The target is proteasome assembly chaperone 3 from Mucorales.

Target sequence: MASTDEQVQFPLTNKQAACDIDGVHTEVLVTGFADKIFIVVTQFGRIGSLIRTTVDIAPHLATNPSSVPTTSQFLFGESSGPQSDLYMLYASSIAQAVAAMNPHEKRPILLGIALKPLDEMAEQRKVFNKVIDKVMACPVW

Starting antibody Fv, with heavy (HC) and light (LC) chains each numbered sequentially: VH: QITLKESGPTLVKPTQTLTLTCTFSGFSVDDLSVAVSWIRQPPGKALEWLALIISNGLTANNPSLKSRLTVTKDTSKNQVVLTMTNMDPVDTATYYCARRVIGRIKTYWGQGTLVTVSS VL: DIQMTQSPSSLSTSVGDRVTITCRASQGIKKYLAWYQQKPGKAPKLLIYEASKLQSGVASRFSGSGSGTDFTFTISSLQPEDVATYFCQQFNLFSMTFGQGTKLEIK

In silico complex, binder last:
């Protein structure tokens, strides 16, 4: 029998993780709804920007699910500038990682994200990789 | 140092498909934070953004040209490739590739390559 | 898509004069606007980023200001080598749009 990490409780599947990244407390919350996956990644204890991402092609039909095309849009919060572009990279990369893990997952992903702006590319890459790892450690897909 | 160089045909006939390659030095096309754009400039006219690809494979195309454009990357050659179908004389332009780091706004441009579309 | 309206389309003035070029965005873009210089047959050269920050190696006679929808580019004292086309560029998400350019000439 395929195992789920938790029994469904009150129509929601909920998983969370936390870590310190370069001394900054970082929280990840992943909630599975019937019609969407809601993910919060925050270093400030709030949602920040909200981005909706869908895959453009059913991942099981894609040549490479880990590179499946996605469409993202900001629903609210900051939506312009370099930090917002970085948030779009998080949104698209999470959707691709989910598709690679479960090519039949069809739910759109809503990402609430608030991260400390960083000046150095190496630091941005480090934070990005750690955040993606934490989100993928909380699968509801 | 970061460099970008466009290569491909300088003359294309109407209806043919244009394939342009941008080759990079000083960074990897797979660097997570890297985005590569294609931009063109018809002689004497404004610059027009065509398409973007990111190291994670995400692409975005200019909506007015969306059906004609495909952008892909070739990691083994450290290259990004633009394909544009059904070329027309109005597509005559200098084509540039440009590199940006996601999270920043500074852009590095290639030298450009003139593509002429004529019989 | 955000439209960039740049004015004037051309400008002819004298060495030493102050030059002012404007760009207006159809929607607010905060400070995320760049100014470029382009000489014939050459790739665009970045002069100003984030509306007002001078790119390394660019002469201090170039400056930029503005935020939101209205932006201004200034050459404080025009030099002969500044003959070029100047244009603005905005970033919004994963797209770019460019102003139509201002051709700057010396009388």

All structures and effects on binding here are computational judgments of a predicted interface, not measurements.

## Design 1: LC 93

LC Leu93Val is predicted to diminish binding relative to the start. The leucine, in CDR-L3, rests against Met88 on a target helix. Valine is also hydrophobic but may be too short to reach it, although the variant's pose is too uncertain to tell.

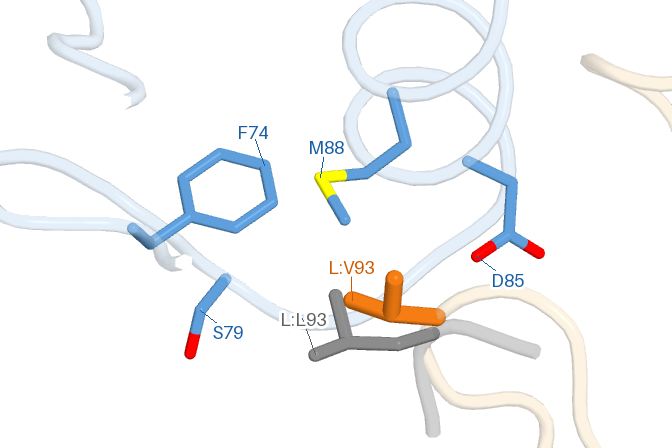
LC Leu93Val, with the old side chain gray, the new one orange, and target residues including Asp85 and Met88 blue. Dashes in these pictures mark polar contacts in a single prediction; the discussion ignores those that don't recur across predictions.

## Design 2: HC 103 and 104

With HC Gly103Gln + Arg104Gln, the modelled interaction gets weaker. In CDR-H3, the glycine grazes target Pro82, Leu86 and Gln124, while the arginine lies against target Asp119 and hydrogen-bonds to its backbone. Neither glutamine can be placed reliably. Crowding, a lost hydrogen bond or both could be responsible.

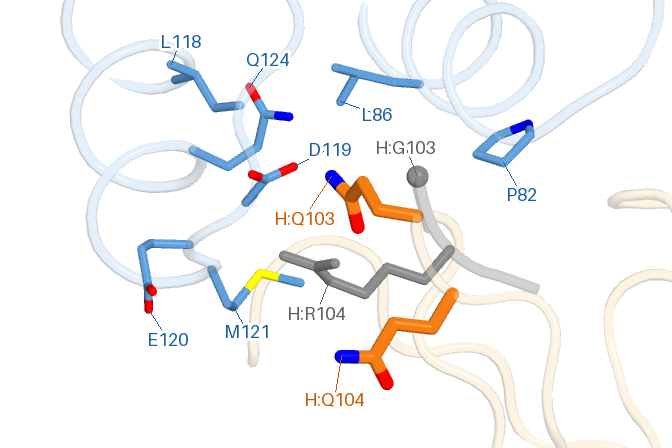
HC Gly103Gln + Arg104Gln with target Pro82, Leu86, Asp119 and Gln124.

## Design 3: HC 56

HC Asn56Ser ranks worse than the start. This CDR-H2 asparagine hydrogen-bonds to target Ser92 and Ser93 and makes a backbone hydrogen bond with target Gln96. Serine's shorter side chain probably cannot span the same partners as the amide.

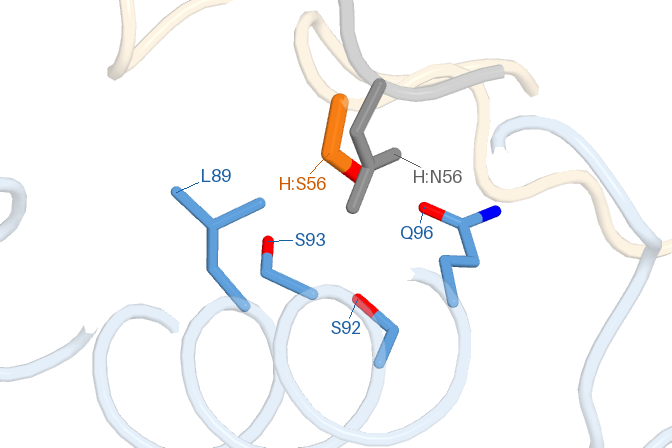
HC Asn56Ser beside target Ser92, Ser93 and Gln96.

## Design 4: HC 103

HC Gly103Met is predicted to destabilize the complex. Glycine's faint contacts might suggest room for a hydrophobic side chain, but the methionine variant has no dependable pose. The space may be too tight, or the loop may need glycine's backbone freedom.

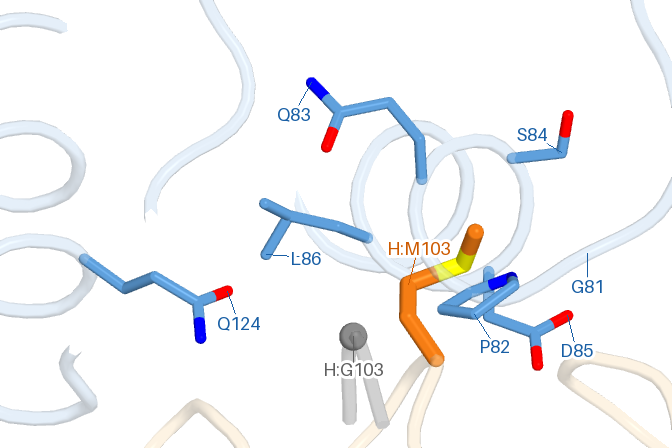
HC Gly103Met laid onto the earlier pose, near target Pro82, Leu86 and Gln124.

## Design 5: HC 54

Predicted binding is weaker with HC Ile54Ser. The isoleucine only brushes target Leu89, so direct contacts hardly explain the result. Its bulk may help support CDR-H2.

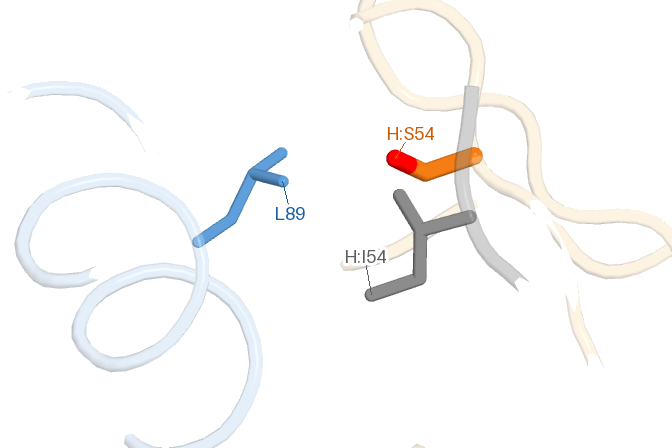
HC Ile54Ser next to target Leu89.

## Design 6: LC 32

LC Tyr32Ser ranks worse, leaving the start as the best design so far. The CDR-L1 tyrosine lies across target Ser80, Gly81 and Pro82, where a loop meets a helix. A flat ring suits such a stretch of small residues, and serine presumably covers much less of it.

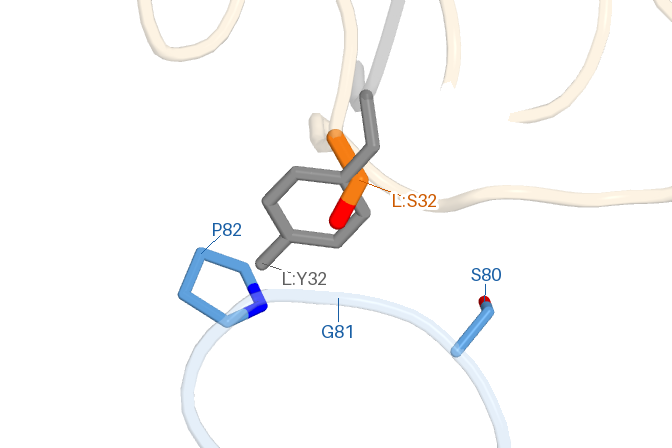
LC Tyr32Ser with target Ser80, Gly81 and Pro82.

## Design 7: HC 33

HC Ser33Leu is predicted to boost binding greatly. The CDR-H1 serine has no consistent partner on the target, whereas leucine settles against target Gln124 and Arg125. Both helix residues have polar tips on hydrocarbon stems, which likely offer leucine a nonpolar surface. The swap is carried forward.

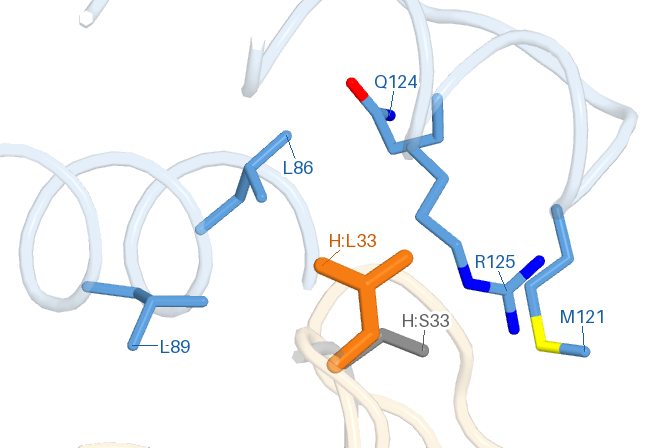
HC Ser33Leu near target Met121, Gln124 and Arg125.

## Design 8: HC 103 and LC 30

Adding HC Gly103Ile + LC Lys30Gly makes the modelled interaction far weaker than in the best design so far. The first swap puts a branched side chain close to target Pro82 and Leu86. The second removes the lysine that lies along target Glu78 and forms a salt bridge with it. Their effects cannot be separated, and neither is kept.

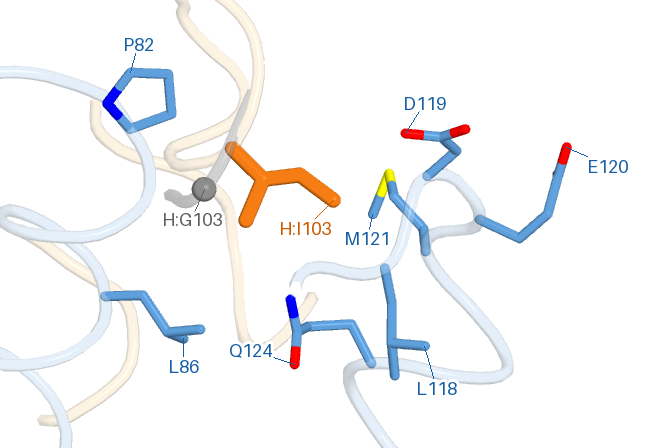
HC Gly103Ile near target Pro82, Leu86 and Gln124.

## Design 9: LC 93

LC Leu93Glu is predicted to destabilize the complex severely. In the best design so far, the leucine contacts target Asp85 and Met88, with a backbone hydrogen bond to the aspartate. Glutamate's placement is uncertain, but it would bring a negative charge to a partly hydrophobic site where the aspartate could repel it.

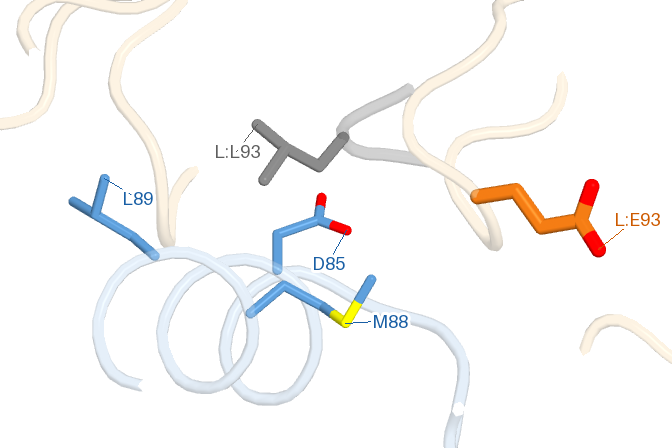
LC Leu93Glu laid onto the earlier pose, with target Asp85, Met88 and Leu89.

## Design 10: HC 56

HC Asn56Asp ranks far worse. The asparagine sits against target Leu89 and Gln96 while hydrogen-bonding to target Ser92 and Ser93. Aspartate has nearly the same shape, but its side chain is charged and cannot donate a hydrogen bond. Together with the serine variant, this suggests that both reach and a neutral amide matter.

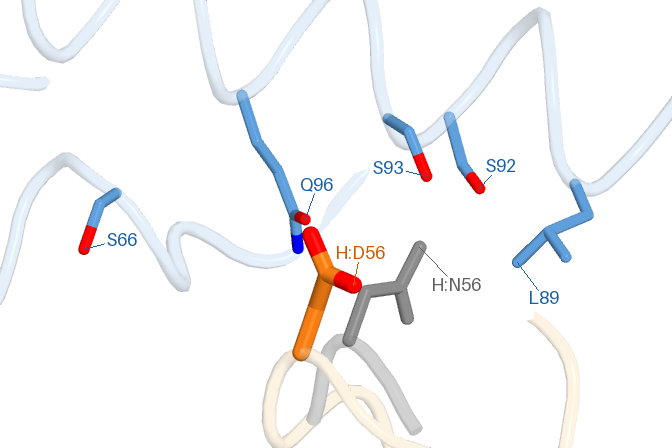
HC Asn56Asp laid onto the earlier pose, with target Ser92, Ser93 and Gln96.

## Design 11: HC 102 and LC 94

Predicted binding is much weaker with HC Ile102Trp + LC Phe94Thr. The isoleucine nestles among target Asp85, Leu86 and Leu89, and the phenylalanine covers target Met88. Tryptophan may overfill the first site and threonine underfill the second, but neither swap is tested alone.

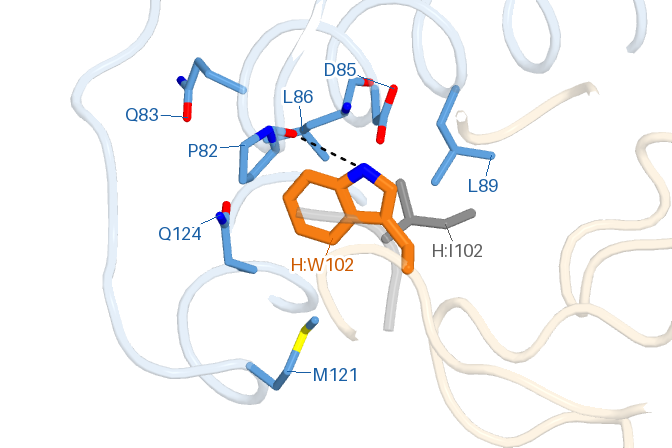
HC Ile102Trp among target Asp85, Leu86 and Leu89.

## Design 12: HC 103

On its own, HC Gly103Gln is predicted to diminish binding sharply. The glycine still only skims target Pro82 and Leu86. Since polar glutamine and hydrophobic methionine each fare poorly, size or backbone geometry is a likelier cause than polarity. This swap could account for Design 2, leaving the effect of HC Arg104Gln unresolved.

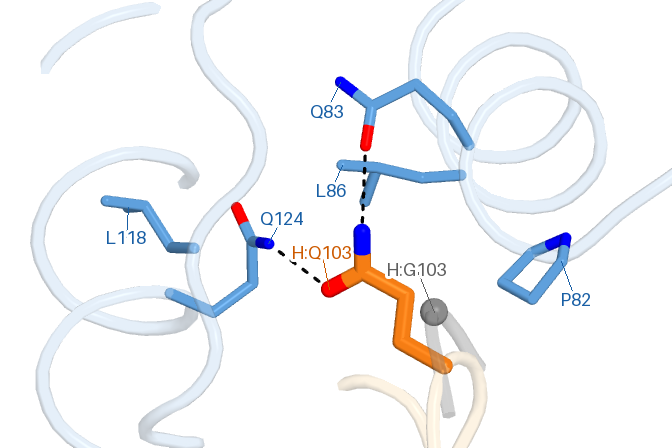
HC Gly103Gln beside target Pro82, Leu86 and Gln124.

## Design 13: LC 93

LC Leu93Val, now in the presence of HC Leu33, ranks far worse than the best design so far. Again no trustworthy pose emerges. Valine branches closer to the backbone and probably cannot reproduce leucine's fit against target Asp85 and Met88.

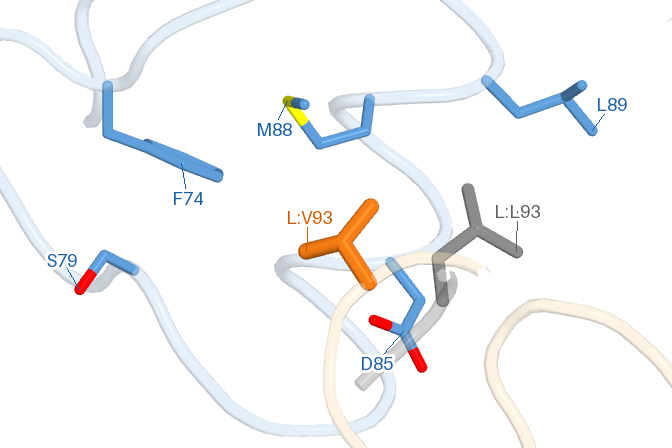
LC Leu93Val with target Asp85, Met88 and Leu89.

## Design 14: HC 100 and 101

With HC Arg100His + Val101Ile, the modelled interaction gets much stronger. The arginine's salt bridge to target Asp85 disappears, and histidine makes no lasting target contact. Isoleucine, one carbon larger than valine, keeps the contact with target Met121.

Elsewhere, HC Leu32 and HC Ile54 gain packing against target Leu89, HC Leu33 reaches target Met121, and HC Leu58 loses contact with target Pro69. The heavy chain appears to settle differently, gaining hydrophobic contact that may outweigh the salt bridge. Neither swap can be credited alone, and both are carried forward.

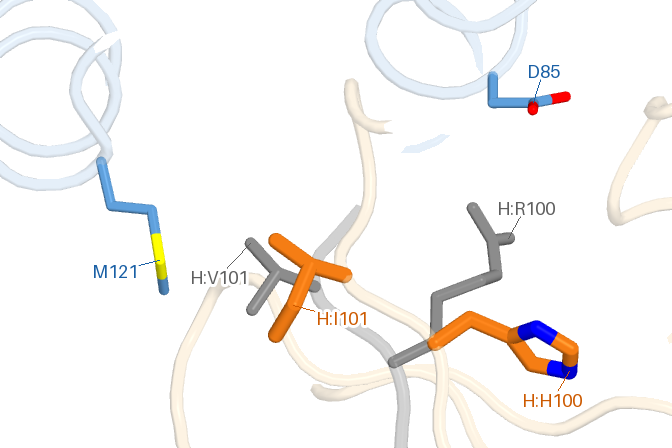
HC Arg100His + Val101Ile with target Asp85 and Met121.

## Design 15: HC 58

HC Leu58Val is predicted to stabilize the complex and is kept. The CDR-H2 leucine presses against target Ser92, while valine makes only glancing contact with target Thr70, Ser92 and Gln96. These lighter contacts do not explain the gain.

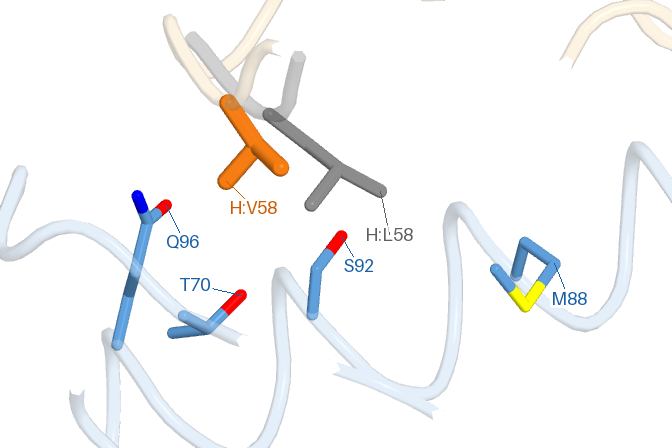
HC Leu58Val near target Thr70, Ser92 and Gln96.

## What the predictions favor

The best overall is Design 15, carrying HC Ser33Leu + Leu58Val + Arg100His + Val101Ile. It ranks far better than the start, and its interface is predicted with confidence.

Final sequence: VH: QITLKESGPTLVKPTQTLTLTCTFSGFSVDDLLVAVSWIRQPPGKALEWLALIISNGVTANNPSLKSRLTVTKDTSKNQVVLTMTNMDPVDTATYYCARHIIGRIKTYWGQGTLVTVSS VL: DIQMTQSPSSLSTSVGDRVTITCRASQGIKKYLAWYQQKPGKAPKLLIYEASKLQSGVASRFSGSGSGTDFTFTISSLQPEDVATYFCQQFNLFSMTFGQGTKLEIK

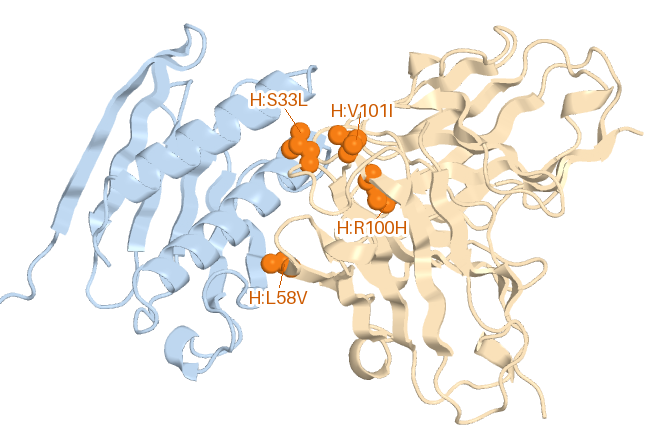
The final complex, with the target pale blue, the binder pale orange and side chains that differ from the start as orange spheres.

The predictions favor hydrophobic coverage of the target's helices. HC Leu32, Leu33, Ile54, Ile101 and Ile102 cover the surface around target Leu86, Leu89, Met121 and Arg125, with leucine at HC 33 giving the clearest gain from one swap. LC Leu93 and Phe94 together cover target Asp85 and Met88, while LC Tyr32, LC Phe91 and HC Ile105 gather around target Pro82.

The modelled polar contacts call for a neutral amide at HC 56, facing target Ser92 and Ser93. They also pair HC Asp31 with target Arg125, LC Lys30 with target Glu78, and HC Arg104 with the backbone of target Asp119, though these three are not tested individually. Valine is preferred to leucine at HC 58, and HC His100 is favored in combination with HC Ile101.

The predictions argue against replacing HC Gly103 with a bulky residue, placing a negative charge at HC 56 or LC 93, or shrinking HC Ile54, HC Asn56, LC Tyr32 or LC Leu93.